Q: The target is BtrO, the 4-(gamma-L-glutamylamino)butanoyl-[BtrI acyl-carrier protein] monooxygenase of Niallia circulans.

Target sequence: MDNKERNTLYQVVYAISGVTGEDGDELVETFKQGPMEVDKRDFFEIVQRVESLFDCTLDMNLEGPYLIHADEIVTKITKLNV

Starting minibinder: SSIREKALEAISEYVERYRYFFLFKGIDPEELVRMALELYLERVAKGEIKAENYDDPEVIYLIIKEARQRLRAQ

Predicted complex (target, then binder):
């Protein structure tokens, strides 16, 4: 993972941490194992924070189940060239 | 009236919770609330959303997103 992707990952993790209250380092470990399921409220809050932070549109699946795939989010952000 | 007041309260609470994020992006929170309320009422009038869903997280997300885009276009 290059430095741009790593920095983006930490910014995404901090946004998620701010919504769920989970520790950022624990979130990084969780995302190494797969997606994190969140309730609808947390999902839309996380999407709002990330899209606002990077001034982008993620085109996330807005119908449940509500899964956060941090690696997919980071990839989308780095591919958008925003 | 009552639905308008409930929607205003829900939108205002959402925008205030993230006030500093919007200010950082150069968005006036008071204008965002006003635009979001206008859009909510417009979409209810068009039958695109149900009035009772004024505090549904998906409704709020979509309304705020569109309101931000309209403010940017001004």
């Amino acid at each position: 993972m290059d430095n741009k992707e790593r920095n983006t990952l930490y910014q995404v993790v901090y946004a998620i941490s701010g919504v769920t209250g989970e520790d950022g380092d624990e979130l990084v470990e969780t995302f190494k194992q797969g997606p994190m399921e969140v309730d609808k409220r947390d999902f839309f809050e996380i999407v709002q924070r990330v899209e606002s932070l990077f001034d982008c549109t993620l085109d996330m699946n807005l119908e449940g189940p509500y899964l956060i795939h941090a690696d997919e989010i980071v990839t989308k952000i780095t591919k958008l060239n925003v | 009236s009552s639905i308008r007041e409930k929607a205003l309260e829900a939108i205002s609470e959402y925008v205030e919770r993230y006030r500093y994020f919007f200010l950082f992006k150069g968005i006036d929170p008071e204008e965002l609330v006003r635009m979001a309320l206008e859009l909510y009422l417009e979409r209810v009038a068009k039958g695109e959303i149900k009035a009772e869903n004024y505090d549904d997280p998906e409704v709020i997300y979509l309304i705020i997103k569109e309101a931000r885009q309209r403010l940017r276009a001004q």

A: Every structure and change in binding here is a prediction, not a measurement.

Q: In the first trial, what happens when the binder has lysine in place of Arg17 and arginine in place of Lys25?

A: Predicted affinity stays about level, so the starting design remains the parent. Both mutations conserve positive charge, and neither design has a reliable placement on the target.

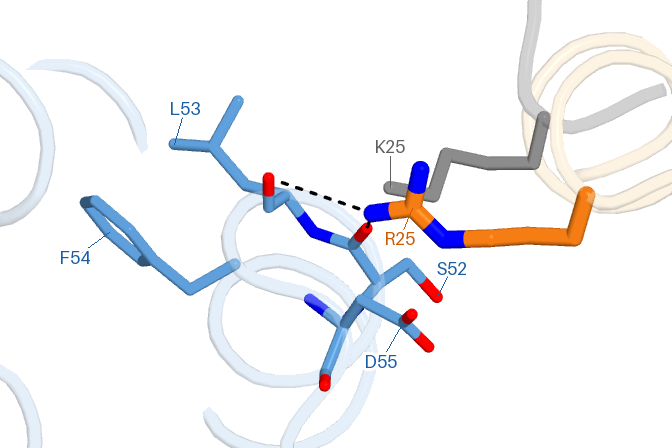
Arginine (orange) in place of Lys25 (gray), with target Ser52, Leu53, Phe54 and Asp55 (blue). Here and below, any dashes link polar atoms that lie close in one sampled model; the text counts only contacts that most of the models share.

Q: Serine in place of Tyr14 and tyrosine in place of Lys65?

A: Computed binding hardly moves, and the placement remains uncertain.

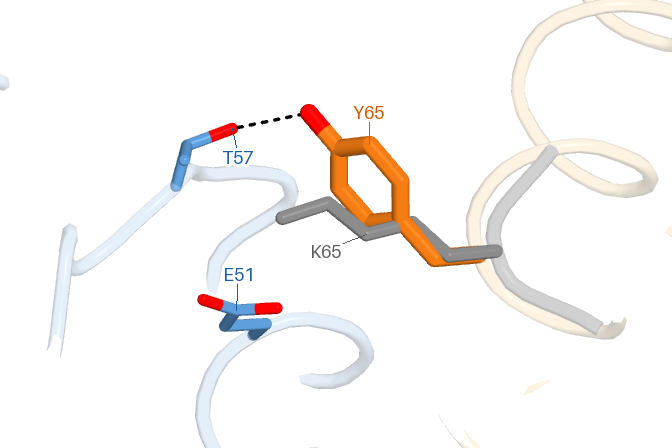
Tyrosine in place of Lys65, with target Glu51 and Thr57.

Q: Glutamate in place of Phe21 and glutamine in place of Tyr61?

A: Predicted affinity decreases. Losing aromatic surface may matter, but there are no dependable contacts to confirm it.

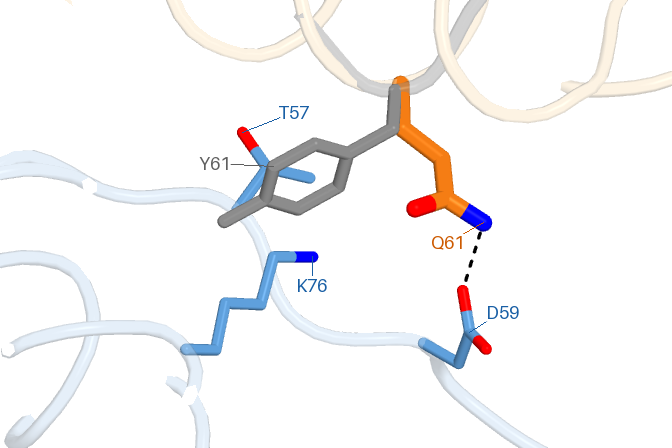
Glutamine in place of Tyr61, old binder overlaid, with target Thr57, Asp59 and Lys76.

Q: Glutamate in place of Asp56 and tyrosine in place of Ile64?

A: The pair is computed to be neutral, and the binder still has no settled position.

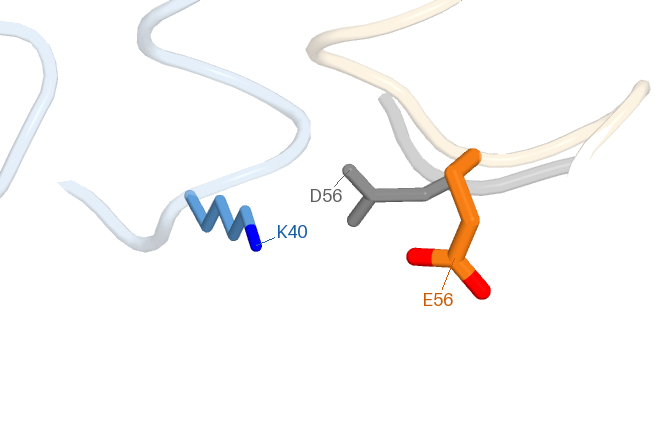
Glutamate in place of Asp56, with target Lys40.

Q: Tryptophan in place of Asp56 and glutamate in place of Pro57?

A: Computed binding goes down. Aspartate and proline often help start a helix, here the binder's third, though the uncertain structures leave that explanation a guess.

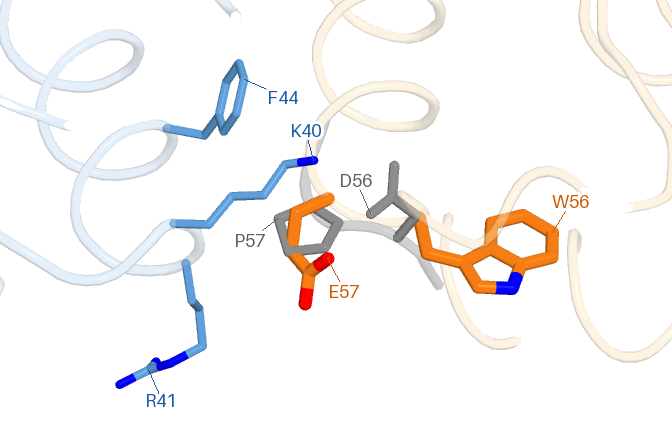
Tryptophan and glutamate in place of Asp56 and Pro57, with target Lys40, Arg41 and Phe44.

Q: Glutamine in place of both Arg17 and Tyr18?

A: Predicted affinity increases slightly, making this the parent. The binder now has a credible placement: on its first helix, Gln18 hydrogen-bonds to target Gln48, while Gln17 grazes target Glu45 and Arg49. Either mutation could be responsible.

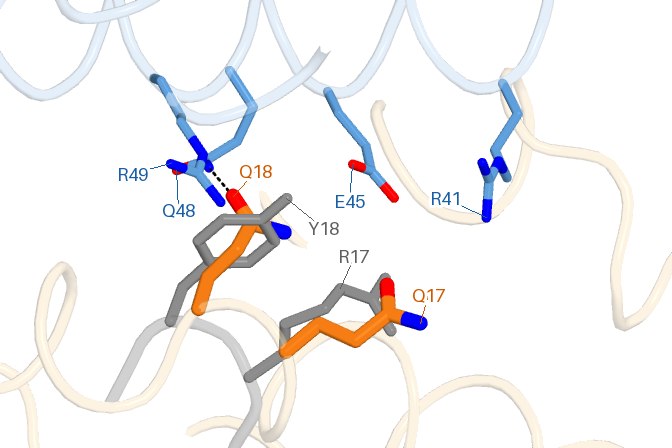
Glutamines in place of Arg17 and Tyr18, with target Arg41, Glu45, Gln48 and Arg49.

Q: Tyrosine in place of Phe22 and phenylalanine in place of Leu37?

A: Little change in affinity is expected, though the placement becomes uncertain again. In the parent, Phe22 rests against target Gln48, and Leu37, on the second helix, makes no lasting contact.

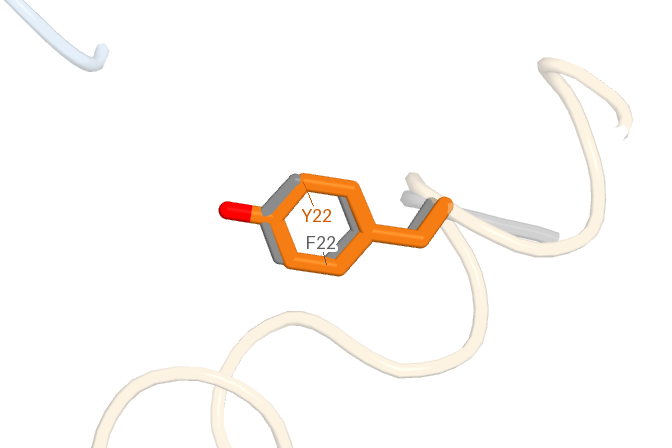
Tyrosine in place of Phe22, old binder overlaid, with no target residue close enough to draw.

Q: Histidine in place of Gln18?

A: Computed binding holds steady, so Gln18 stays. Histidine trades the hydrogen bond to target Gln48 for bonding and packing with target Glu45. Binder Tyr61 gains contact with target Leu62, but binder Phe21, Phe22 and Lys65 lose contacts, perhaps cancelling the gains.

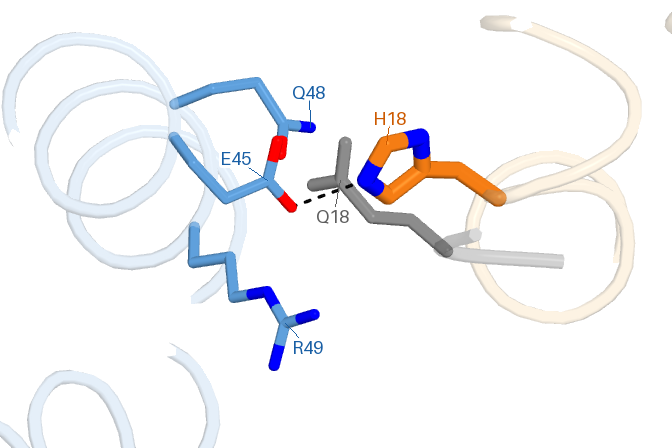
Histidine in place of Gln18, with target Glu45, Gln48 and Arg49.

Q: Arginine in place of Gln17?

A: Restoring the starting residue is computed to be favorable, and it carries forward. Where glutamine only brushed the target, arginine forms a salt bridge with target Glu45 and a backbone hydrogen bond with target Arg49. These apparently outweigh the nearby positive charge of target Arg41.

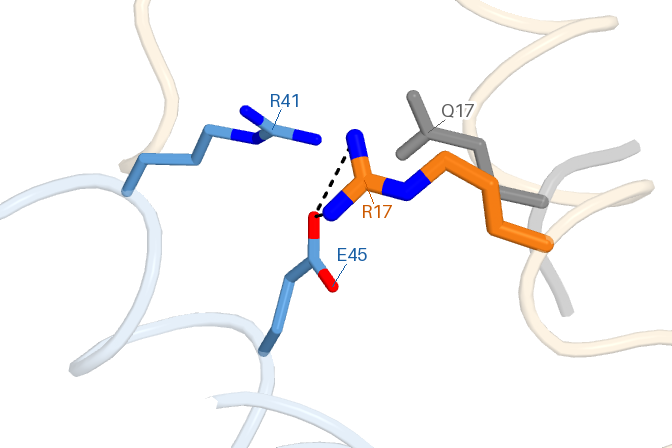
Arginine in place of Gln17, with target Arg41 and Glu45.

Q: Glutamine in place of Phe21 and threonine in place of Arg68?

A: Predicted affinity is essentially unchanged. Gln21 loses the ring's packing on target Leu53 but keeps contact with target Arg49, adding a hydrogen bond that may compensate. Thr68 gives up only glancing contacts.

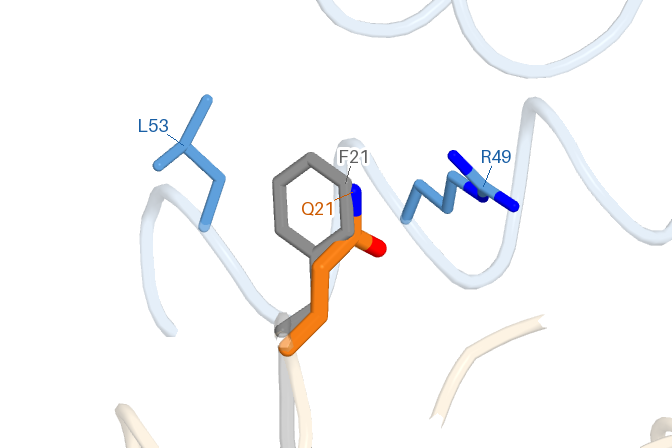
Glutamine in place of Phe21, with target Arg49 and Leu53.

Q: Histidine in place of Gln18 and isoleucine in place of Lys25?

A: Computed binding goes up sharply, and both enter the parent. His18 hydrogen-bonds to target Glu45 and Arg49 instead of Gln48. Ile25 loses lysine's hydrogen bond to the backbone of target Ser52, only skimming that residue and Leu53, while binder Lys65 gains a hydrogen bond to target Thr57. Histidine alone was neutral beside Gln17, so the gain may reflect isoleucine, histidine's new neighbor Arg17, or their combination.

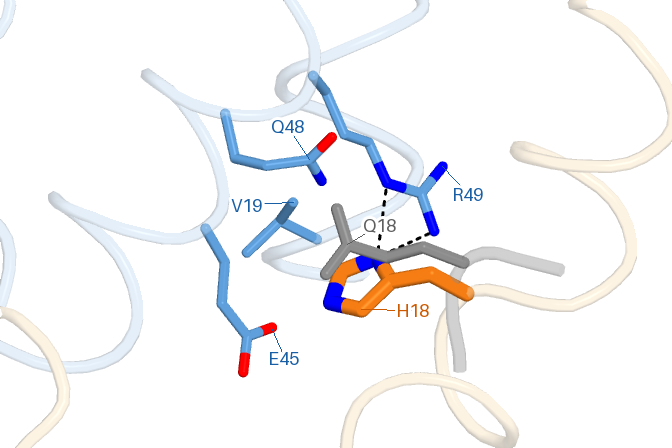
Histidine in place of Gln18, with target Val19, Glu45, Gln48 and Arg49.

Q: Tyrosine in place of Phe22 and serine in place of Ile25?

A: This is expected to reduce affinity greatly. Tyr22 adds a hydrogen bond to target Gln48, but Ser25 no longer reaches target Leu53, and binder Tyr14 and His18 lose interactions with target Glu45. Tyr22 was tolerated earlier, which casts suspicion on the small, polar serine.

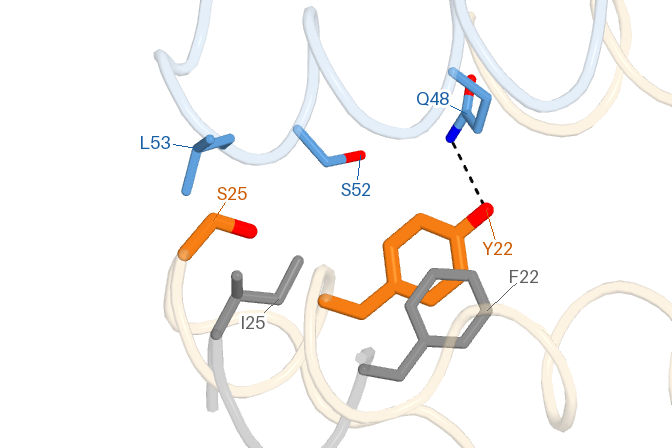
Tyrosine and serine in place of Phe22 and Ile25, with target Gln48, Ser52 and Leu53.

Q: Glutamine in place of Ile60 and methionine in place of Ile64?

A: Computed binding goes up a little, and these third-helix mutations are kept. Ile60 had no stable contact, whereas Gln60 hydrogen-bonds to target Arg41, which also gains a salt bridge with binder Asp55. Met64 touches target Gln48 more lightly than isoleucine did. The new polar contacts may explain the gain, but neither mutation is isolated.

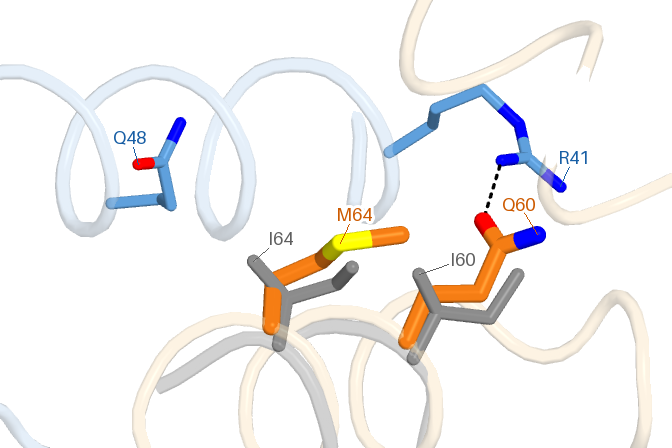
Glutamine and methionine in place of Ile60 and Ile64, with target Arg41 and Gln48.

Q: Aspartate in place of Phe21 and arginine in place of Glu38?

A: Predicted affinity decreases steeply. Phe21 lay across target Arg49, Ser52 and Leu53, while the short, charged aspartate reaches only Ser52. Binder His18 also loses its hydrogen bond to target Arg49. Position 38 stays off the interface, making aspartate the likelier cause.

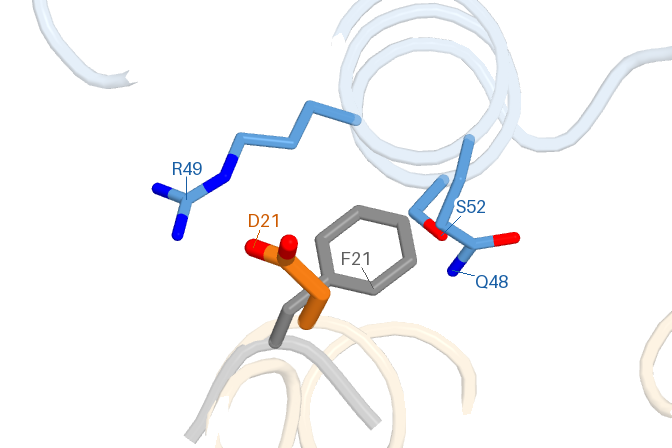
Aspartate in place of Phe21, old binder overlaid, with target Gln48, Arg49 and Ser52.

Q: Tyrosine in place of Phe22 and arginine in place of Phe24?

A: Computed binding is about the same, and the parent stands. Tyr22 adds a hydrogen bond to target Gln48, and Arg24 exchanges packing on target Leu53 for bonding and packing with target Tyr14. Lost contacts with target Lys40 may offset these.

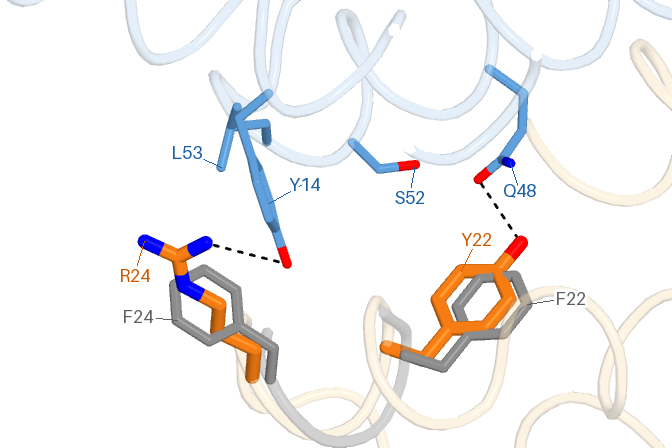
Tyrosine and arginine in place of Phe22 and Phe24, with target Tyr14, Gln48, Ser52 and Leu53.

Q: Histidine in place of Ile25 and serine in place of Arg68?

A: Together they are computed to be unfavorable. His25 presses more closely on target Ser52 and Leu53, while Ser68 loses arginine's hydrogen bond to target Ser52 and salt bridge with target Asp55. Either the polar ring or the lost bonds could be costly.

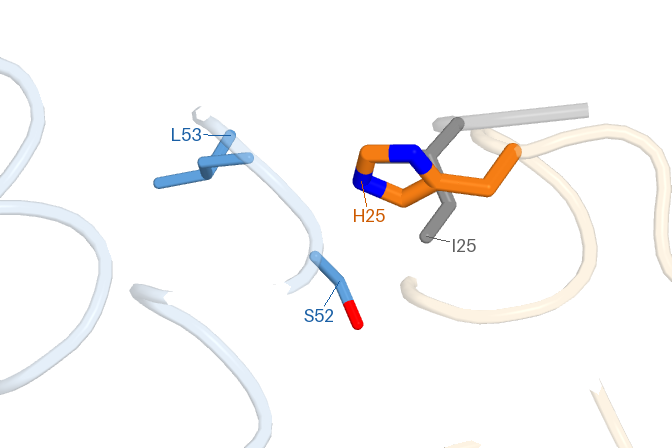
Histidine in place of Ile25, with target Ser52 and Leu53.

Q: Glutamate in place of His18 and threonine in place of Arg68?

A: Predicted affinity barely shifts. Glu18 replaces histidine's hydrogen bonds with a salt bridge to target Arg49, but sits near the like charge of target Glu45. Thr68 also loses arginine's bonds, hinting that His25 was the liability in the previous trial.

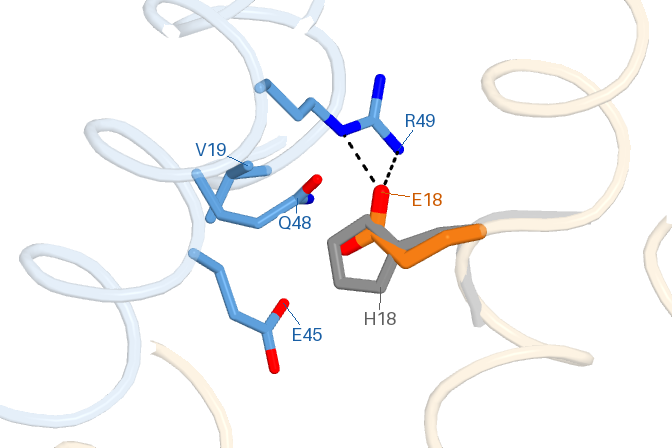
Glutamate in place of His18, with target Val19, Glu45, Gln48 and Arg49.

Q: Tyrosine in place of Phe22 and glutamine in place of Arg72?

A: No real change in affinity is expected. Tyrosine's hydrogen bond to target Gln48 again brings no evident benefit, and position 72 only brushes the target either way.

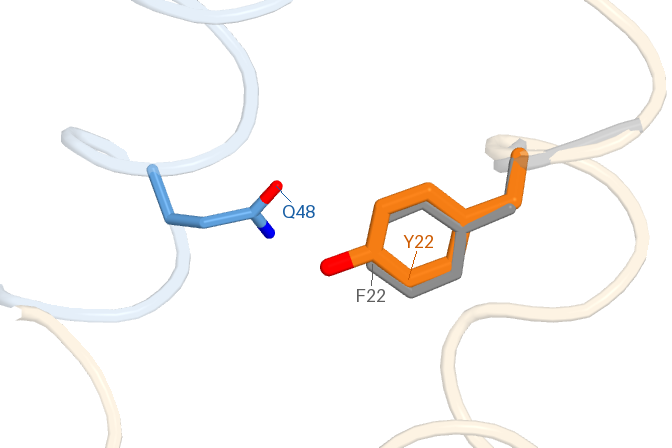
Tyrosine in place of Phe22, with target Gln48.

Q: Which design is best overall?

A: The parent carrying His18, Ile25, Gln60 and Met64, with a confidently modelled interface and computed binding far above the start: SSIREKALEAISEYVERHRYFFLFIGIDPEELVRMALELYLERVAKGEIKAENYDDPEVQYLIMKEARQRLRAQ

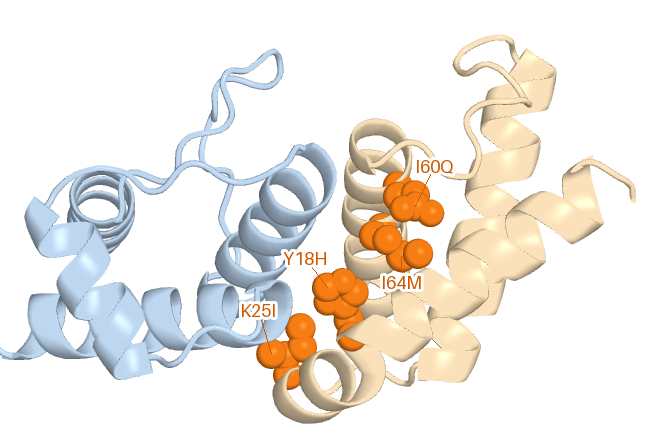
The final complex, target pale blue and binder pale orange, with side chains that differ from the start as orange spheres.

Q: What does this target want from a binder?

A: On the binder's first helix, the predictions favor arginine at 17 to pair with target Glu45, and a polar partner for target Arg49 at 18, such as histidine. Phenylalanines at 21, 22 and 24 cover target Gln48, Arg49, Ser52 and Leu53, although Gln21, Tyr22 and Arg24 appear tolerated. Isoleucine seems preferred at 25, for reasons its light contacts do not explain.

Along the loop and third helix, the favored design sets Asp55, Asp56 and Gln60 against the target's positive Lys40 and Arg41, and packs Pro57 and Tyr61 on target Phe44. Binder Lys65 pairs with target Glu51, and the seemingly replaceable Arg68 with target Asp55.

The predictions disfavor acidic residues at 21, serine or histidine at 25, and tryptophan at 56 with glutamate at 57, though each warning rests on paired mutations.